# Reading a Nanobody Interface on Cas2, One Edit at a Time

Target, bacterial CRISPR-associated endoribonuclease Cas2: MTYIISYDIKKDKKRNKISKILEEYGQRLQYSVFICQVPKKELYNILLRMNPIIDKNTDSILIIPINLSKMEIIGTVKIDILTNNDNYIL

Starting design, a nanobody numbered sequentially along its chain: QVQLQESGGGLVQPGGSLRLSCAASGSTVRGNAVGWYRQAPGKQREPVAISLSADDTDYAEPVKGRFTISRDNAQNKVYLQMNSLKPEDTAVYYCWLIEDRNLPVSWGQGTQVTVSS

Computed backbone of the complex, before any changes:
Amino acid sequence: MTYIISYDIKKDKKRNKISKILEEYGQRLQYSVFICQVPKKELYNILLRMNPIIDKNTDSILIIPINLSKMEIIGTVKIDILTNNDNYIL
Amino acid sequence: QVQLQESGGGLVQPGGSLRLSCAASGSTVRGNAVGWYRQAPGKQREPVAISLSADDTDYAEPVKGRFTISRDNAQNKVYLQMNSLKPEDTAVYYCWLIEDRNLPVSWGQGTQVTVSS
Repeated sequence: MTYIISYDIKKDKKRNKISKILEEYGQRLQYSVFICQVPKKELYNILLRMNPIIDKNTDSILIIPINLSKMEIIGTVKIDILTNNDNYIL
Repeated sequence: QVQLQESGGGLVQPGGSLRLSCAASGSTVRGNAVGWYRQAPGKQREPVAISLSADDTDYAEPVKGRFTISRDNAQNKVYLQMNSLKPEDTAVYYCWLIEDRNLPVSWGQGTQVTVSS
């Protein structure tokens, strides 16, 4: 299953810890946006590792299941795990 | 509000067994992901066991073959049967629950397991 994981984390040290966790499971697409292709059990492991780091009053994490075939990219970013010939915009 | 209460921890000799119990309220064990993790003194927390359903479980390598996660949907409880315990299993054990529609993790307060001569 493929997920877009986006985060908005106020404190730099916490944000860096979240980023390092997500680098273990996926690829950074944008400054605070990752794509992860993982089984659901592995998504739960990611959630369990991130949960104690975030401050629920100031921080947020968005997790979106996606269909890779419907994803569109503008710019030159390459996604190593994707073979998608639909709707590329340069 | 989801609440989780662990019990069943204690002091046990190497090679012994313990059964941990986790009582849930405010949500159901049926239909949700549940599991256990542990934290030893001075170490990072680590996963122990996960159950997505009665037939869909997984275990961390150090505990495979020795620990078994199970559910009692009627009593709304999760169990961890721990056999052949070793000193390195000494830790605080926490149960957790993740509701499918609300991905925030709910945790228990933990129960101490101590394995020593």

Everything here is computed, not measured: the structures are predicted, and each verdict comes from how a structure prediction model rates the interface, not from a binding assay.

## 1. L52Q

Q: In the binder's CDR2, L52Q replaces a greasy leucine with a polar glutamine of similar size. Is it an upgrade over the parent, here the starting design?

A: No, the prediction calls it more of a sidegrade, and the parent stays. Neither the parent nor the mutant is placed on the target with any confidence, so there are no dependable contacts at position 52 to compare. The tie has to stand without a structural explanation.

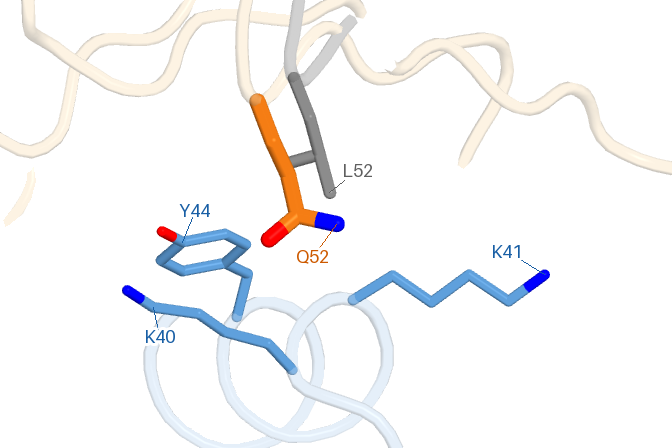
L52Q in close-up, with the old side chain gray, the new one orange and target residues K40, K41 and Y44 blue. Only one of the repeated predictions is pictured each time, with dashes for its possible hydrogen bonds; a bond that most other predictions lack is treated as absent in the text.

## 2. D56N and D100N

Q: Two aspartates become asparagines, D56N in CDR2 and D100N in CDR3. Each edit keeps the size and removes the negative charge. Should the double mutant be tagged better, worse or tie?

A: Worse, by prediction, so the parent is kept. The model again gives no trustworthy placement before or after, so no lost contact can be named. The target is rich in lysine, and giving up two negative charges may weaken the attraction to it. The edits came together, so the cost can't be assigned to either one.

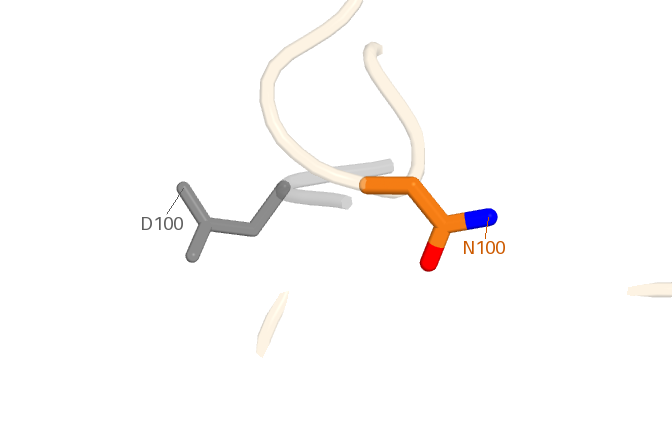
D100N, with the old binder laid onto the new pose; no target residue is close enough to be drawn.

## 3. D58E

Q: D58E, near the end of CDR2, keeps the acid and lengthens the side chain by one carbon. Can this mutant out-bind the parent?

A: No, it is predicted to tie, and the parent carries on. The pose is uncertain on both sides of the edit, so the contacts say nothing about position 58. A tie is at least in keeping with how mild the edit is, since the negative charge survives.

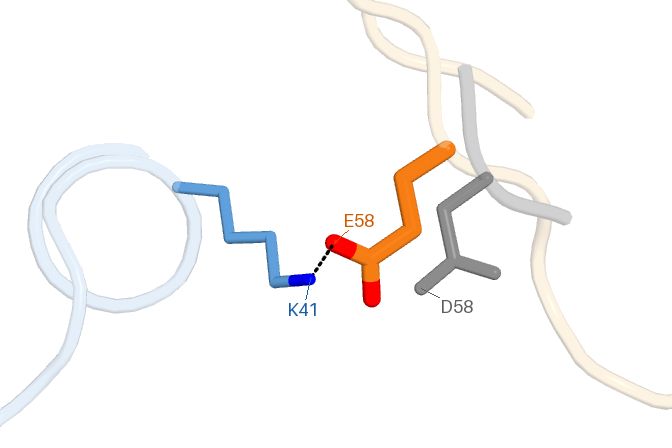
D58E in close-up, with target residue K41.

## 4. L103R

Q: L103R puts a long, positively charged arginine where CDR3 had a greasy leucine. Does it leave the binder binding the target better or worse than the parent?

A: Worse, the model predicts, and the edit is dropped. There is still no reliable pose from which to read what either side chain touches. A plausible reason is charge: arginine brings a positive charge to a target that already has many, and the greasy surface of leucine is lost.

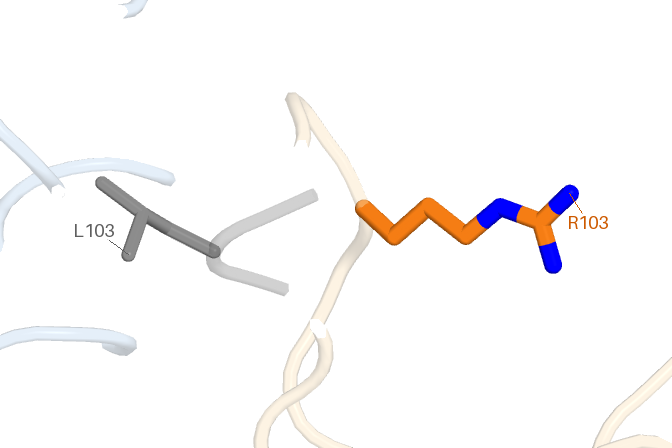
L103R, with the old binder laid onto the new pose; no target residue is close enough to be drawn.

## 5. A33L and W96F

Q: A33L enlarges a small CDR1 side chain, while W96F trims a CDR3 tryptophan to a smaller aromatic ring. Is it correct to say that this double mutant outperforms the parent?

A: Incorrect; it is predicted to underperform, and the parent stands. With no settled pose for either design, the contacts can't show why. One edit adds bulk and the other removes it, and either could be responsible. The pair doesn't tell them apart.

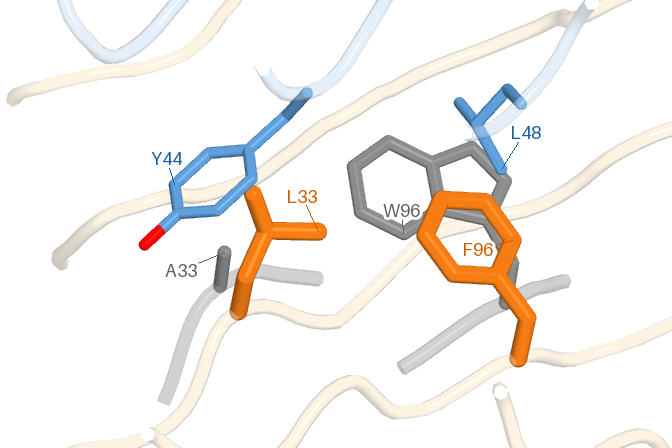
W96F and A33L in close-up, with target residues Y44 and L48.

## 6. D100Y

Q: D100Y swaps a CDR3 aspartate for a large, uncharged tyrosine. Is it an upgrade?

A: No, a predicted downgrade; the parent remains. This time position 100 is tested alone. The model's placement is too unsure to give contacts, but the result fits the idea that a negative charge is useful here against a lysine-rich target. Tyrosine is also much bulkier, so size may matter as well as charge.

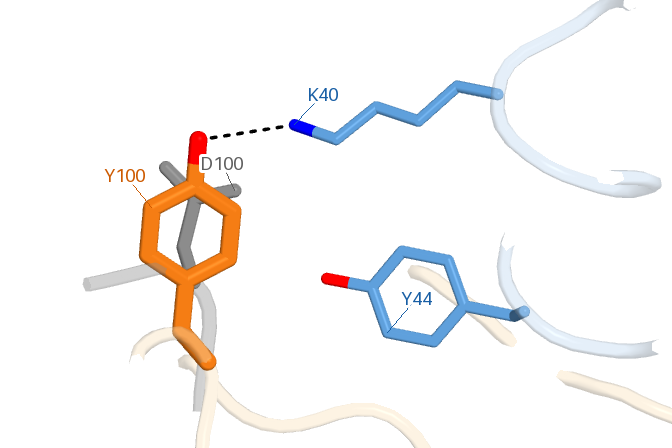
D100Y in close-up, with target residues K40 and Y44.

## 7. D56Q and V105T

Q: D56Q removes a CDR2 charge and adds a little length. V105T, late in CDR3, exchanges a greasy side chain for a polar one of nearly the same shape. Better, worse or tie?

A: Worse, as predicted, so neither edit is carried forward. No firm contacts are available for the parent or the mutant. The loss of charge at 56 and the loss of greasiness at 105 are both reasonable suspects, and this mutant can't separate them.

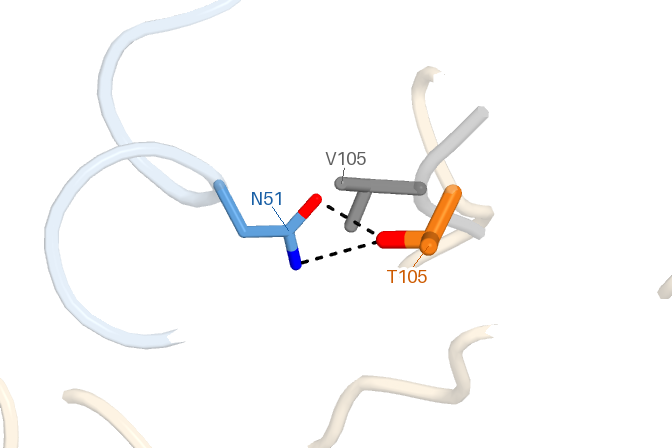
V105T, with the old binder laid onto the new pose and target residue N51 drawn.

## 8. A54P

Q: A54P places a rigid proline in the CDR2 loop in place of a small alanine. Can the mutant out-bind the parent?

A: No, the prediction is a tie, and the parent is unchanged. Proline restricts the backbone, yet the model registers neither a benefit nor a penalty. With both poses uncertain, the contacts offer no reason for that.

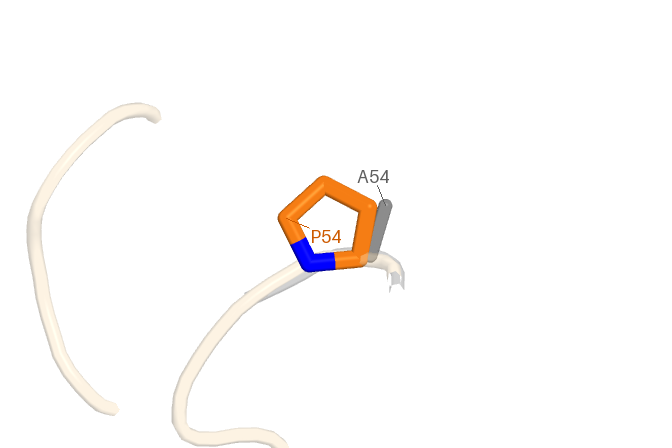
A54P, with the old binder laid onto the new pose; no target residue is close enough to be drawn.

## 9. I50L and D56Y

Q: Both edits fall in CDR2. I50L reshapes a greasy side chain without changing its size, and D56Y replaces an acid with a bulky aromatic. Does the pair leave predicted binding better or worse?

A: Worse, according to the model, and the parent is retained. There is no dependable pose to consult for either residue. I50L is the gentler change and D56Y the more drastic, since it removes a charge, but the two were tried together and the blame stays shared.

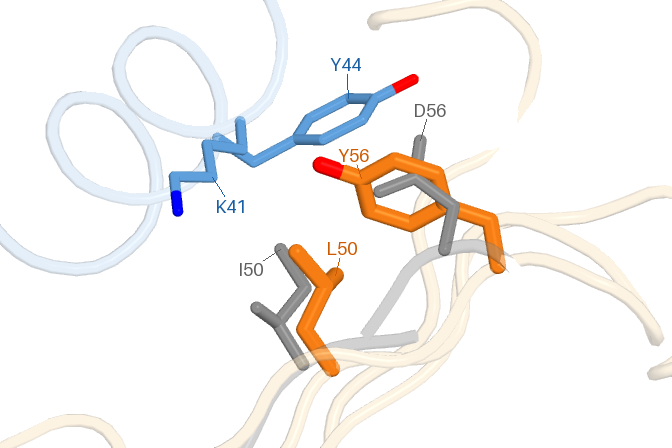
I50L and D56Y in close-up, with target residues K41 and Y44.

## 10. I50M

Q: I50M, at the start of CDR2, exchanges a branched greasy side chain for a longer, more flexible one. Is it correct to say that this mutant outperforms the parent?

A: Correct; it is predicted to outperform, and it becomes the new parent. The starting design had no clear placement, whereas now M50 can be seen packing against the target's K41 and Y44, on a helix. The likely reason is reach: methionine is slim and unbranched, and may lie along both the lysine's carbon chain and the tyrosine ring.

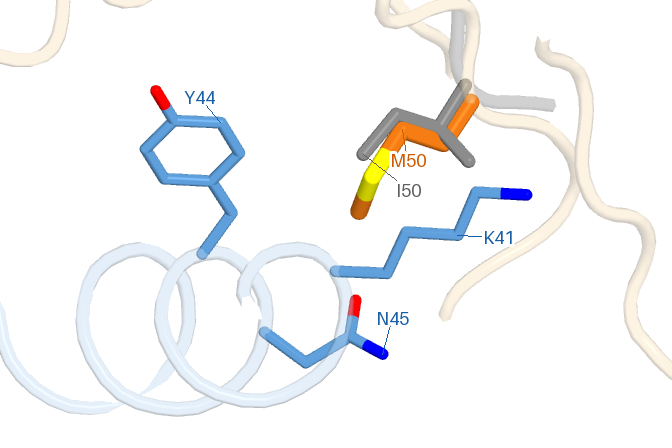
I50M in close-up, with target residues K41, Y44 and N45.

## 11. D56Y

Q: D56Y returns, this time alone and on the I50M parent. Is it an upgrade?

A: No, a predicted downgrade, and the parent keeps D56. In the parent, D56 forms a salt bridge with the target's K41. In the mutant, the confident placement is gone altogether. Tyrosine has no charge with which to pair a lysine, which probably explains the loss. The earlier mutants that lost this charge also ranked worse, though each of them carried a second edit.

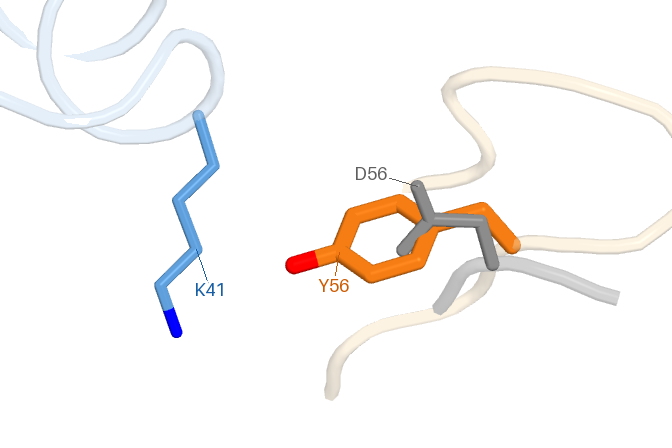
D56Y in close-up, with target residue K41.

## 12. I98V

Q: I98V shortens a greasy CDR3 side chain by a single carbon. Better, worse or tie?

A: Worse, in the model's ranking, so I98 stays. In the parent it packs against Y44 and L48 of the target. After the edit the pose is no longer reliable. Valine is just as greasy but smaller, so the probable problem is that it fills less of the space between the two chains.

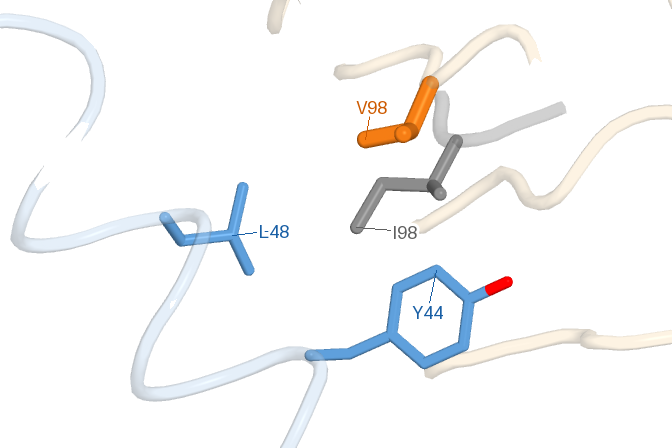
I98V in close-up, with target residues Y44 and L48.

## 13. A33G and L52I

Q: A33G strips a CDR1 side chain down to hydrogen, and L52I moves the branch point of a greasy CDR2 side chain closer to the backbone. Can this double mutant out-bind the parent?

A: Yes, it can, by a large predicted margin, and both edits are carried forward. A33 had packed on the target's Y44, and G33 hardly meets it. L52 had packed on K41 and Y44, while I52 covers those two and K40 as well. Elsewhere, I98 now also reaches L47. Perhaps the smaller glycine lets the binder sit differently, but the edits arrived together and neither can claim the gain.

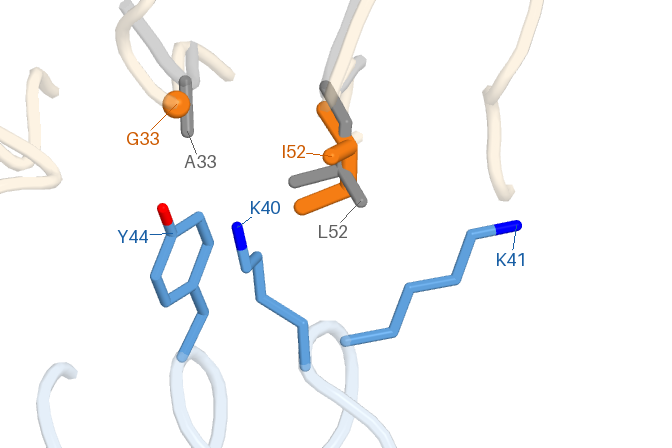
L52I and A33G in close-up, with target residues K40, K41 and Y44.

## 14. P104R

Q: P104R replaces a rigid CDR3 proline with a long, positively charged arginine. Does it leave the binder predicted to bind better or worse than the parent?

A: Better, by prediction, and the mutant becomes the parent. The contacts don't account for it: neither P104 nor R104 holds a lasting contact with the target. An indirect effect, such as a change in the loop once proline is gone, is possible but not shown.

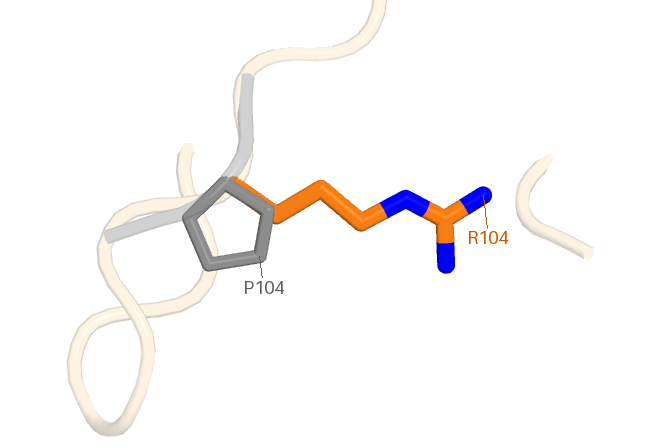
P104R in close-up; no target residue is close enough to be drawn.

## 15. W96F

Q: W96F is now tried alone, trading a large CDR3 aromatic for a smaller one. Is it correct to say that it outperforms the parent?

A: Incorrect; it is predicted to underperform, and W96 is kept. Both the tryptophan and the phenylalanine pack on the target's L48, so that contact survives. What goes missing is nearby, where I98 no longer packs on L47. The smaller ring may support its surroundings less well.

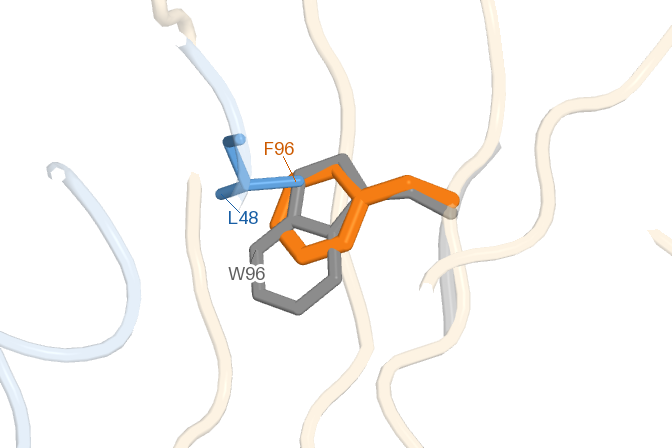
W96F in close-up, with target residue L48.

## 16. I52D

Q: I52D puts a negative charge into CDR2, at a position facing lysines. Is it an upgrade?

A: No, a downgrade in the model's view, and I52 remains. The isoleucine packs on K40, K41 and Y44, but D52 keeps only Y44 and forms no salt bridge. S53 of the binder gains a hydrogen bond to Y44, which evidently doesn't make up the difference. It seems that greasy cover over the lysines' carbon chains is worth more here than an added charge.

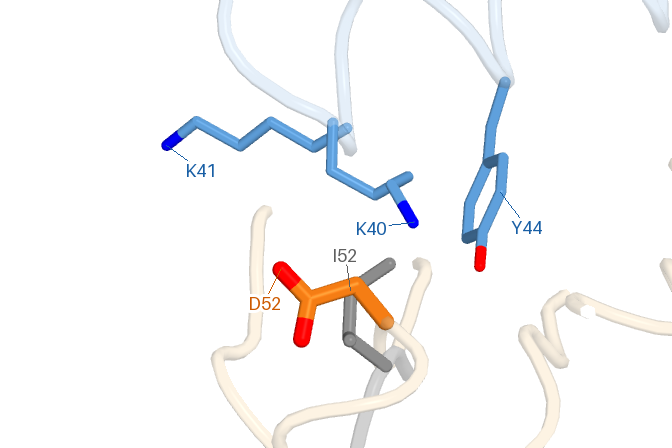
I52D in close-up, with target residues K40, K41 and Y44.

## 17. I52V and V105P

Q: I52V trims one carbon from the CDR2 isoleucine, and V105P puts a rigid proline late in CDR3. Better, worse or tie?

A: Worse, the model predicts, and the parent is left as it was. V52 still packs on K40 and K41 but loses Y44, while P105 keeps the contacts V105 had with L47 and N51. There are even gains: Y37 hydrogen-bonds to N45, D58 pairs with K41, and W96 packs on Y44. The smaller side chain at 52 may be part of the cost, but the edits aren't separated.

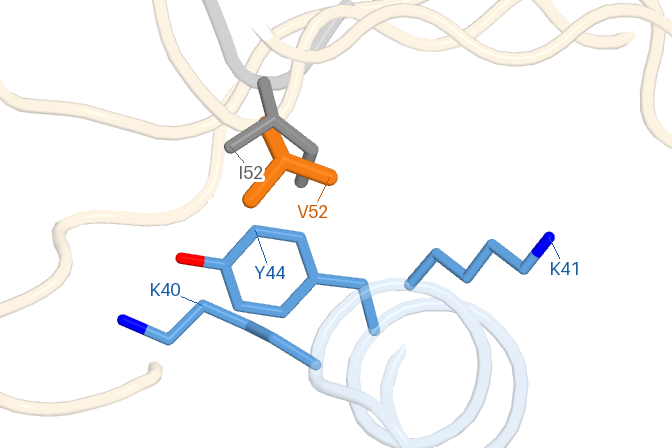
I52V in close-up, with target residues K40, K41 and Y44.

## The best design

The best design is the P104R mutant, which carries I50M, A33G, L52I and P104R. It is predicted to be far better than the starting design, and its modelled interface is a confident one.

Final design: QVQLQESGGGLVQPGGSLRLSCAASGSTVRGNGVGWYRQAPGKQREPVAMSISADDTDYAEPVKGRFTISRDNAQNKVYLQMNSLKPEDTAVYYCWLIEDRNLRVSWGQGTQVTVSS

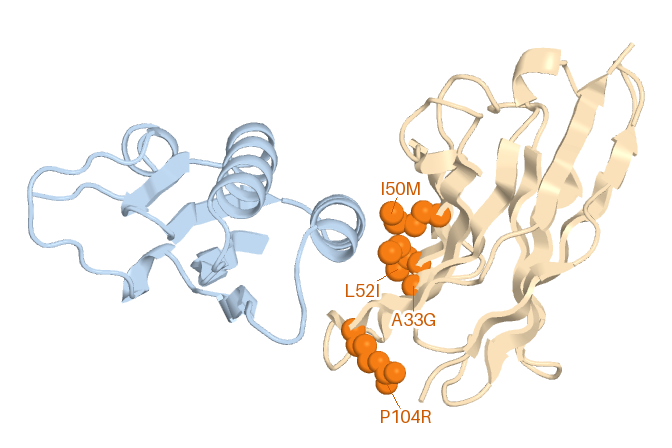
The whole final complex, with the target pale blue, the binder pale orange and the side chains that differ from the start as orange spheres.

## What this target wants from a binder

The predictions favor a greasy binder surface laid over one helical stretch of the target, K40 to N51, with acids placed to meet its lysines.

In CDR2, position 50 favors a long, flexible greasy side chain: M50 covers K41 and Y44. Position 52 favors isoleucine, which spans K40, K41 and Y44. Aspartate there ranks worse, and so does valine, though valine was tried only alongside V105P. Position 56 favors an acid: tyrosine alone costs the salt bridge to K41, and every other mutant without that charge also ranks worse.

In CDR3, I98 packs on Y44, L47 and L48, and even valine is predicted to be too small. W96 packs on L48 and is best left as tryptophan. L103 sits among L43, L47 and I63, a greasy pocket where arginine is a poor fit. D100 pairs with K40 and hydrogen-bonds to Y44, so its acid is worth keeping. V105 touches L47 and N51; its replacements ranked worse, but only in company with other edits. From the framework, Y37 and W107 both pack on L48, and W107 also hydrogen-bonds to N51.

Some lessons remain open. Glycine at 33 came with L52I, so its own share is unknown, and the benefit of R104 has no visible contact behind it. Two edits, D58E and A54P, made little predicted difference in the starting design.

What to avoid, on these predictions, is removing the acids at 56 and 100, shrinking the greasy side chains that cover Y44 and L48, and putting charge where greasy packing does the work.